# An antibody Fv against Burkholderia acyl carrier protein

The starting design is an antibody Fv set against the helices and loops of acyl carrier protein from Burkholderia. Every structure and binding effect described here is computed, not measured.

Target: MSNQSILEKVQIIVAHALDVAATDVSPEKSFRRDFRADSLDSVEIIMAIEDEFGIEFDQDTAARIDTVGELVAAIEQVQAPKCDASA

Starting design: VH: EVQLVESGPALVKPTQTLTLTCSFSGFSLSKPILVISWIRQPPGKALEWLALILFYKDIDYITYSSSLKTRLTISKDTSKSQVVLTMTNMDPVDTATYYCARIETTIRRTERRFDLWGRGTLVTVSS VL: QPVLTQPPSASGTPGQRVTISCSGSSSNIGRNYVSWYQQVPGTAPKLLIYGNSNRPSGVPDRFSGSKSATSASLAISGLQSEDEADYYCAARSPETSEILVFGGGTKLTVL

The two are predicted to dock like this:
């Protein structure tokens, strides 16, 4: 069981994938504008996140994520308990 | 036993559309990602990157050379383990050996490299 | 105007050390790892160096790579006749948005 927050784990993954300092990976940063991520970068980050958290993003969610904060929020939403009312 | 093999016509006429196929074997499409790229080399000249397609969860992520993007289309056929490149309006200057190559996955963006190449296929564009 | 510039040719005699340069910018070579490809005439390119200085399995240790802020270098020590080939550097080029950009190539002749 990890003591690291979702943000801390995201920072480690993104910093490694994009070869930047983890402290530069703050919630307001945009993958495209601030880190100049391309399509391959985006898939590698999404894949690493899915493996780390044991989750799976749908295509629309993955396509809309542009900031570090949005990625964290998306992880939180997938991990949140779901009501069984959505049949 | 990991292999990439290019196939297509050896000769096309000017204005015709070129279709090239890259067949791959010896690695699983169910692995995290597979990244296939096309590179060409005119006789006696430098390598030129053309296009890239990425396999991840049956979603295509596609990138083209900016100078050629209006002429290029890349697609995949996972049932045949193939990637297809189409290049429109061929011209004699497009005469080249065309290679498909794999970018090694699960690496940092700063460490990208073509770790596996096909043998290449020569395409001559002549009237 | 090429993004990565290499001398068009280089030469050496067996046993010598030869260096091939690759000039770029701080945004490509300076911030990205460089790879090198060897192409023996009539064959496909093969990966020779990645991550600036790492050799894939099967590449002899007489091949070495290094870089500075705007350039990279491939060195071949103990030159052998089979090293006669074309050599290409490559790096990610953010300014062109390309996954990798190749240098113009250097034809190495073993005299």
């Amino acid at each position: 069981m990890s003591n690291q927050s979702i943000l801390e784990k995201v920072q480690i993954i993104v910093a490694h994938a994009l070869d930047v300092a983890a402290t530069d990976v703050s919630p307001e940063k945009s993958f495209r504008r601030d880190f100049r991520a391309d399509s391959l970068d985006s898939v590698e980050i999404i894949m690493a996140i899915e493996d780390e958290f044991g989750i799976e993003f749908d295509q629309d969610t993955a396509a809309r994520i542009d900031t570090v904060g949005e990625l964290v929020a998306a992880i939180e939403q997938v991990q949140a308990p779901k009501c069984d009312a959505s049949a | 036993e990991v292999q990439l093999v290019e196939s297509g016509p050896a000769l096309v006429k000017p204005t015709q559309t070129l279709t090239l196929t890259c067949s791959f074997s010896g690695f699983s499409l169910s692995k995290p990602i597979l990244v296939i790229s096309w590179i060409r080399q005119p006789p006696g000249k430098a390598l030129e990157w053309l296009a890239l397609i990425l396999f991840y969860k049956d979603i295509d992520y596609i990138t083209y050379s900016s100078s050629l993007k209006t002429r290029l289309t890349i697609s995949k056929d996972t049932s045949k383990s193939q990637v297809v490149l189409t290049m429109t309006n061929m011209d004699p200057v497009d005469t080249a050996t065309y290679y498909c190559a794999r970018i090694e996955t699960t690496i940092r963006r700063t460490e990208r490299r073509f770790d596996l190449w096909g043998r290449g296929t020569l395409v001559t564009v002549s009237s | 105007q090429p993004v990565l510039t290499q001398p068009p040719s280089a030469s050496g005699t067996p046993g010598q050390r030869v260096t091939i340069s690759c000039s770029g910018s701080s945004s490509n070579i300076g911030r990205n790892y460089v790879s090198w490809y060897q192409q023996v005439p009539g064959t496909a390119p093969k990966l020779l160096i990645y991550g600036n200085s790492n050799r894939p399995s099967g590449v002899p240790d007489r091949f070495s790579g290094s870089k500075s802020a705007t350039s990279a270098s491939l060195a071949i020590s103990g030159l052998q006749s089979e090293d006669e080939a074309d050599y290409y550097c490559a790096a990610r080029s953010p300014e062109t948005s390309e996954i990798l950009v190749f240098g113009g190539g250097t034809k190495l002749t073993v005299l």

Antibody residues carry the prefix H: (heavy) or L: (light) and are numbered sequentially along each chain; unprefixed residues are the target's. CDR-H1 and CDR-H2 cover nonpolar L40, V43 and M47, while H:K57 pairs with E50 and E56. CDR-H3 lies along H16 to D19, and H:R109, H:R112 and L:R92 meet acidic D41.

## The M47 surface and CDR-H3

How is binding affected by I to Q at position H:33?

Prediction: It isn't, really, so the starting design stays. Glutamine rests against M47 as isoleucine does, which may be all either contributes.

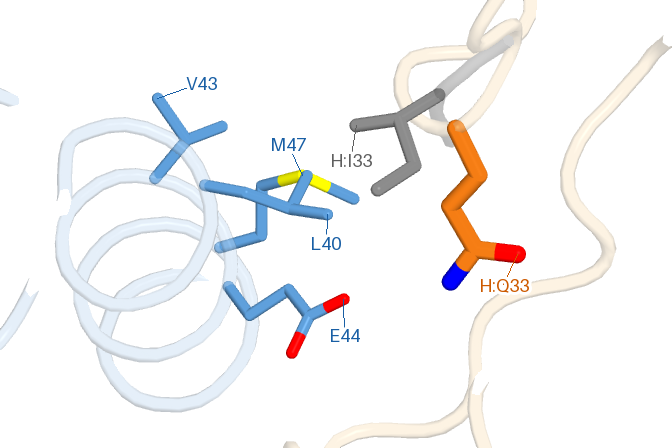
I to Q at H:33 near V43 and M47, with the old side chain gray, the new one orange and target residues blue. These views use one predicted model apiece and draw its polar contacts as dashes; the text follows the consensus of the predictions, so the two can differ.

What does R to K at position H:108 do to target engagement?

Prediction: Probably nothing, and it is not kept. Arginine lies against H16 and A17. Lysine gives up A17 but hydrogen-bonds to H16, apparently an even trade.

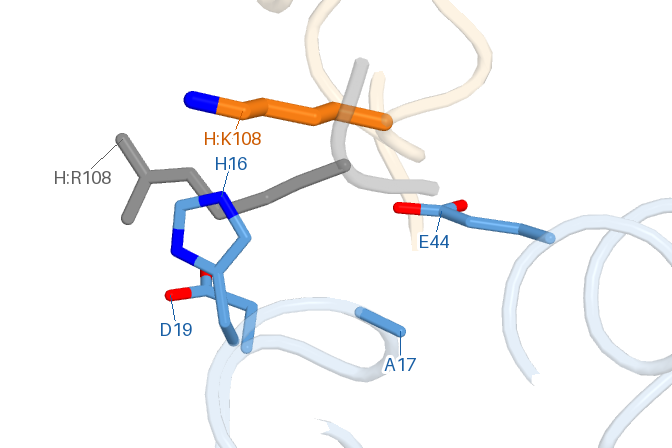
R to K at H:108, with H16 and A17.

Claim: I to L at position H:33 with R to S at position H:108 beats the best design so far. Agree or disagree?

Prediction: Agree, it binds better, and both mutations carry forward. Leucine reaches V43 as well as M47, and small serine hydrogen-bonds to the H16 backbone. Salt bridges form from H:R112 to E44 and L:R31 to D19, while L:R92 loses its own. Neither mutation can be credited alone.

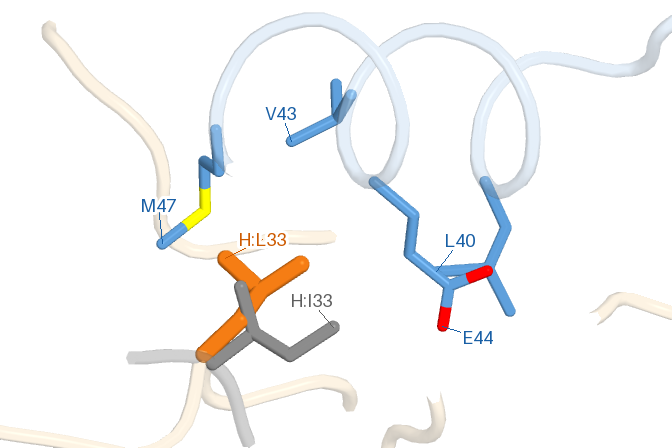
I to L at H:33, with V43 and M47.

What is the combined effect of L to V at position H:54, I to V at position H:103 and R to G at position H:109?

Prediction: Unfavourable; binding suffers and the candidate is dropped. Both shorter valines retreat from L40. Glycine keeps the backbone bond to A17 but loses arginine's salt bridge with D41 and its hydrogen bonds to the L18, F35 and R36 backbone. Any of these losses could contribute.

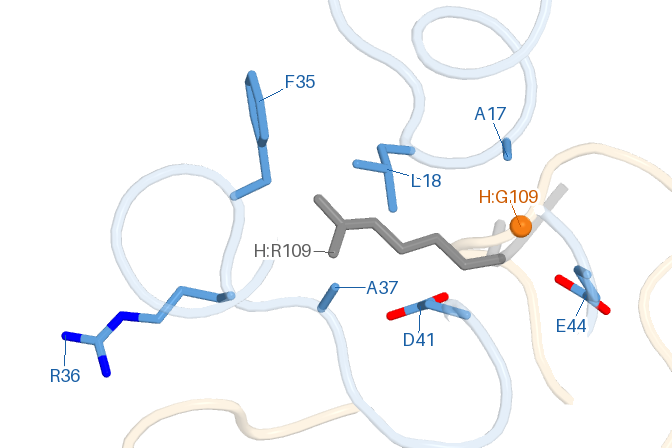
R to G at H:109, with A17, L18, F35, R36 and D41.

Should L to Q at position H:33 count as a gain of binding?

Prediction: No, it loses binding, so leucine stays. Glutamine keeps M47 but misses V43. Since glutamine matches isoleucine earlier, and neither reaches V43, leucine's advantage seems to be that reach rather than hydrophobicity alone.

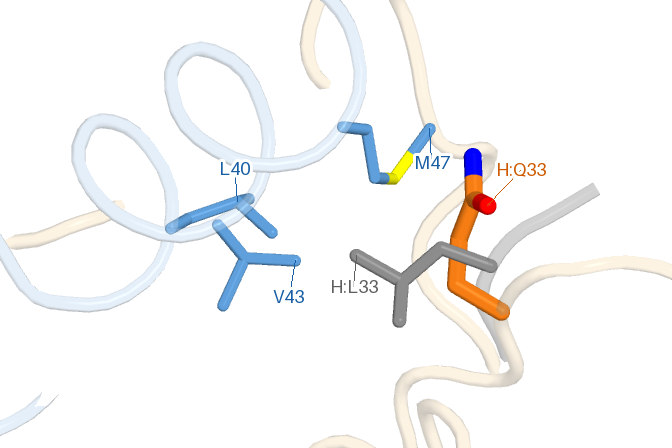
L to Q at H:33, with L40, V43 and M47.

## CDR-H2 and the other loops

Is the effect of Y to F at position H:56 on affinity positive, negative or null?

Prediction: Positive, and it is kept. The ring still covers V43, I46 and M47 but loses its hydrogen bond to E50, while neighbouring H:K57 gains a backbone bond to Q59. A hydroxyl may cost more to take out of water here than its bond repays.

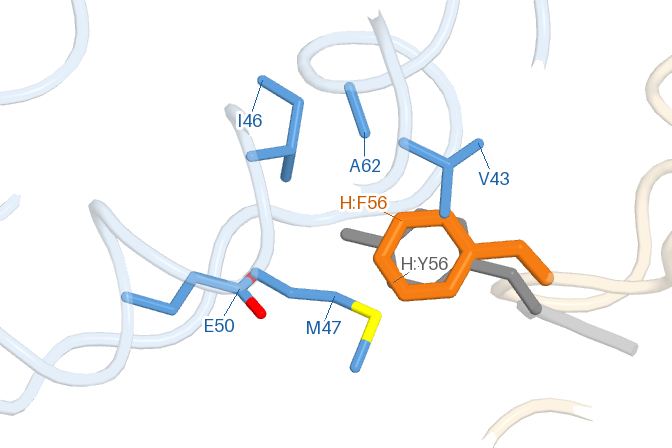
Y to F at H:56, with V43, I46, M47 and E50.

How is binding affected by D to G at position H:58, I to G at position H:107 and I to P at position L:99?

Prediction: Positively, and all three carry forward. H:G107 trades isoleucine's contact with H16 and A48 for a backbone hydrogen bond to E44, and H:S108 settles against A17. H:58 only grazes Q59 either way, and L:P99 gives up faint contact with D38 and L40. Removing an aspartate may also suit this acidic target, but the effects cannot be separated.

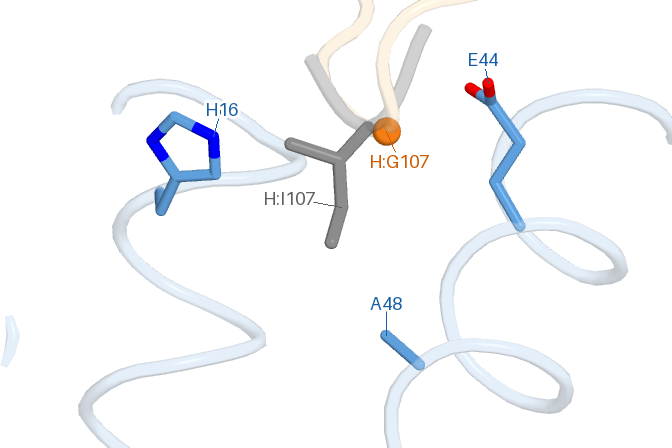
I to G at H:107, with H16, E44 and A48.

What happens to engagement with I to V at position H:59 and T to S at positions H:106 and H:110?

Prediction: It probably weakens, so none is kept. H:V59 still meets Q59 and H:S110 still meets D19, but H:S106 loses threonine's backbone bond to E44. Without the threonine methyl groups, CDR-H3 may hold its shape less well.

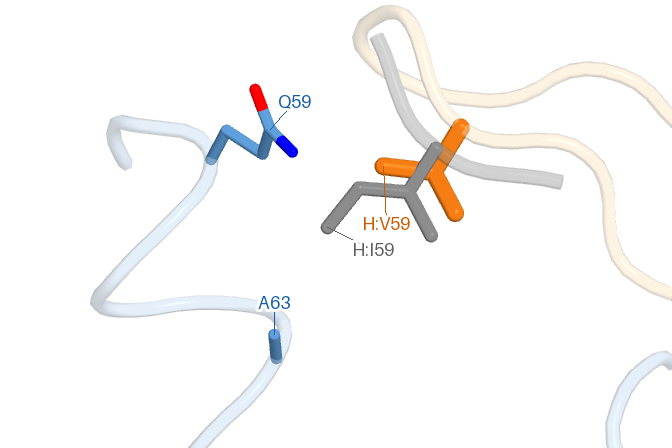
I to V at H:59, with Q59 and A63.

Claim: K to T at position H:57, R to Y at position H:112 and R to H at position L:31 together make a better binder. Agree or disagree?

Prediction: Disagree; it binds far worse and is discarded. H:T57 loses lysine's hold on E50, E56 and F57. H:Y112 keeps L40 but cannot form salt bridges with D41 and E44, and L:H31 lets go of D19. Removing so much positive charge opposite an acidic surface is the likely cause, though individual shares are unknown.

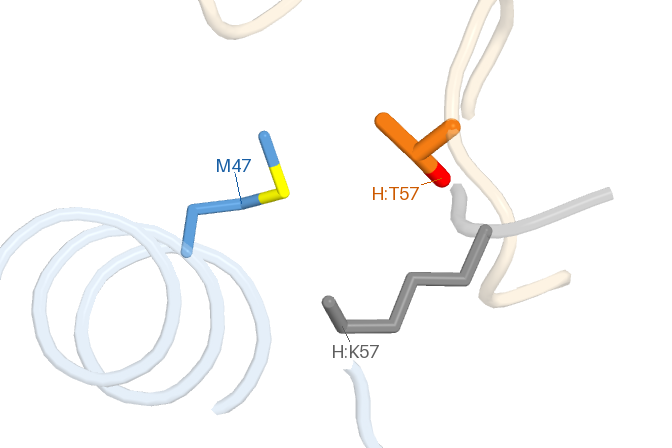
K to T at H:57, with M47 and the old binder laid onto the new pose.

How would you characterise Y to K at position H:61 with S to M at position H:108?

Prediction: Strongly unfavourable; binding suffers and neither is kept. Lysine retains S39 but loses the ring's contact with V43. Methionine touches H16 without serine's hydrogen bond or its contact with A17, and nearby backbone bonds to A17 and E44 disappear. Lost nonpolar cover and a displaced loop are both plausible causes.

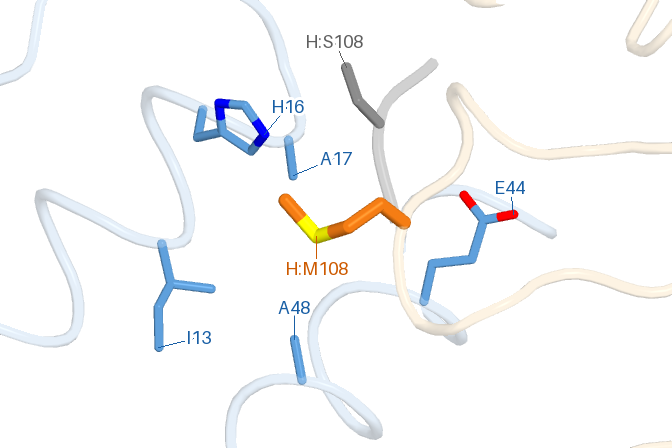
S to M at H:108, with H16, A17 and E44.

## The D19 edge and the periphery

Does K to T at position H:31 with T to S at position H:110 gain binding?

Prediction: No, it loses binding and is dropped. H:31 makes no lasting target contact either way, and serine meets D19 as threonine does. H:S108 slips off A17, but the contacts explain little.

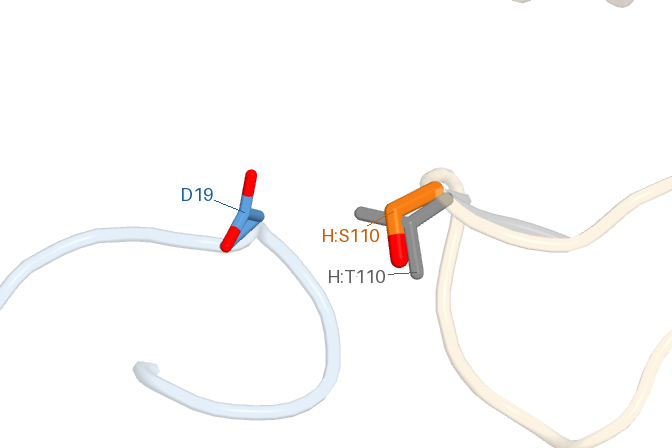
T to S at H:110, with D19.

Is the effect of E to S at position L:95 on affinity positive, negative or null?

Prediction: Null, so glutamate stays. Neither residue engages the target, and this charge is presumably too remote to matter.

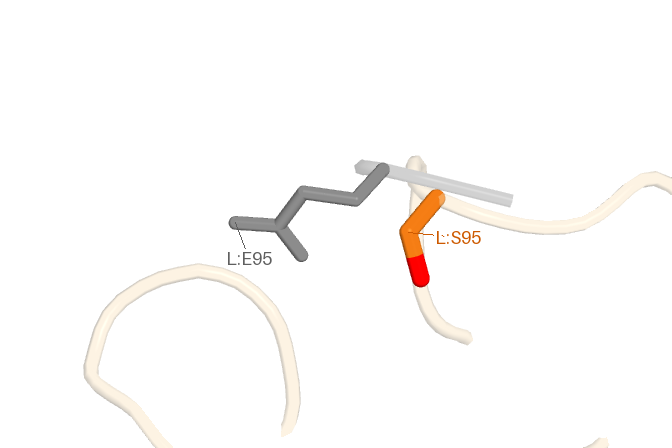
E to S at L:95, with no target residue close enough to draw.

How is binding affected by L to F at position H:34 with T to S at position H:110?

Prediction: Very negatively, so neither is kept. H:34 stays clear of the target, serine now only brushes D19, and both H:G107 and H:R112 release E44. The larger ring may disturb the loops from within. Every candidate with H:S110 fares worse, but that mutation is never tested alone.

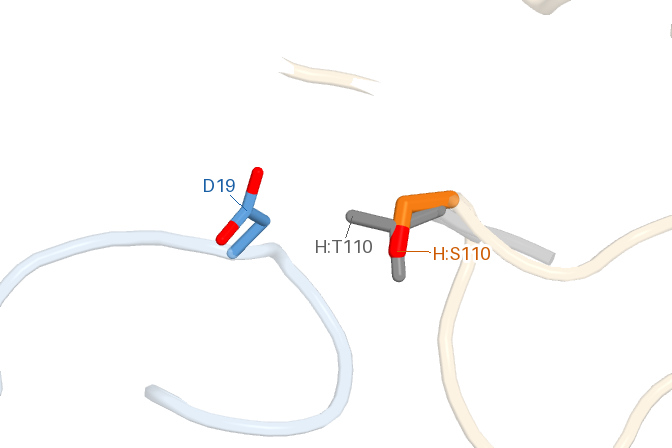
T to S at H:110, with D19.

## L40 and the Q59 and H16 flanks

What does I to L at position H:103 do to engagement?

Prediction: Probably nothing, and isoleucine stays. Both isomers only skim L40, and H:V35 loses its contact there at no evident cost.

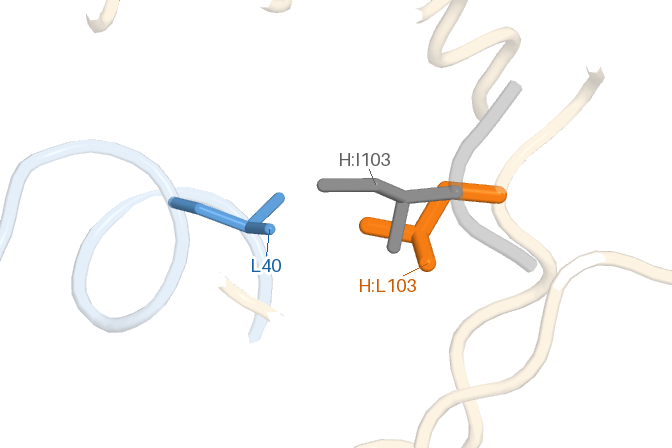
I to L at H:103, with L40.

Claim: I to V at position H:59, alone, beats the best design so far. Agree or disagree?

Prediction: Disagree; binding is about equal, so isoleucine stays. Valine still meets Q59. The earlier loss with this mutation therefore probably involves the accompanying serines. H:K57's backbone bond to Q59 also disappears, so that bond seems dispensable.

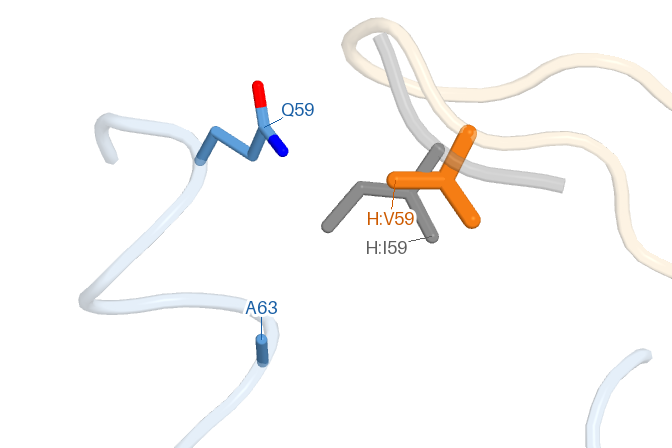
I to V at H:59, with Q59 and A63.

How would you characterise G to N at position H:107?

Prediction: Strongly unfavourable; binding suffers and glycine stays. Asparagine touches A48 but loses the backbone bond to E44, and the adjoining residues loosen from A17 and L18. Isoleucine also reaches A48 without that bond, suggesting that a side chain here keeps the loop from seating closely.

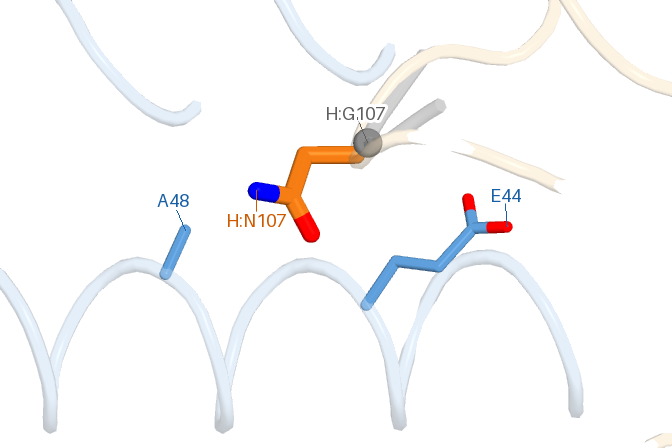
G to N at H:107, with E44 and A48.

Should F to G at position H:56 with S to A at position H:108 count as a gain of binding?

Prediction: No, it loses a great deal of binding and is rejected. Glycine leaves V43 and I46 and scarcely reaches M47, while H:K57 loses E50. Alanine lacks the hydroxyl for bonding to H16 and makes only faint contact. The missing ring plausibly matters most, but it is not isolated.

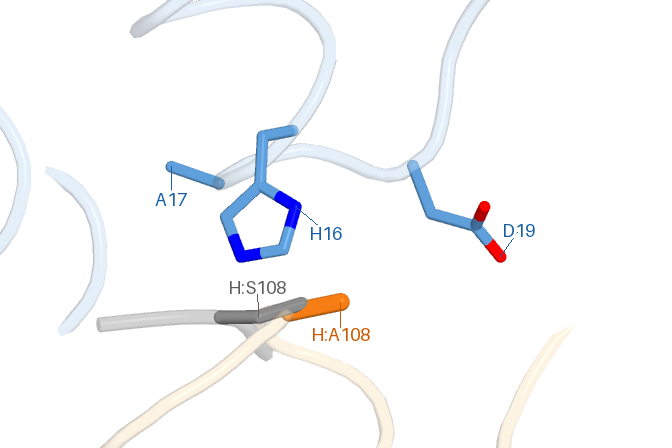
S to A at H:108, with H16 and A17.

## What this target wants

The best design overall carries H:L33, H:F56, H:G58, H:G107, H:S108 and L:P99. It is predicted to bind far better than the start, with a confidently modelled interface.

Final design: VH: EVQLVESGPALVKPTQTLTLTCSFSGFSLSKPLLVISWIRQPPGKALEWLALILFFKGIDYITYSSSLKTRLTISKDTSKSQVVLTMTNMDPVDTATYYCARIETTGSRTERRFDLWGRGTLVTVSS VL: QPVLTQPPSASGTPGQRVTISCSGSSSNIGRNYVSWYQQVPGTAPKLLIYGNSNRPSGVPDRFSGSKSATSASLAISGLQSEDEADYYCAARSPETSEPLVFGGGTKLTVL

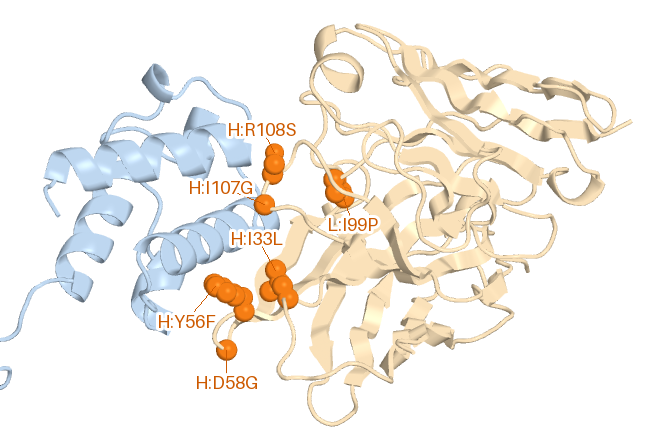
The final complex, with the target pale blue, the binder pale orange and side chains that differ from the start as orange spheres.

The predictions favor nonpolar cover over L40, V43, I46 and M47, especially leucine at H:33 and phenylalanine at H:56, supported by H:L54 and H:Y61. Around that patch they favor basic side chains: H:K57 for E50 and E56, H:R109 for D41, H:R112 for D41 and E44, and L:R31 for D19. These charges are tested only in combinations.

In CDR-H3 they favor glycine at H:107 against E44 and, less certainly, serine at H:108 against H16 and threonines at H:106 and H:110. Conservative mutations at H:59 and H:103 look tolerated, as does serine at L:95. The predictions argue against stripping the positive charges, removing the aromatic rings, or adding a side chain at H:107.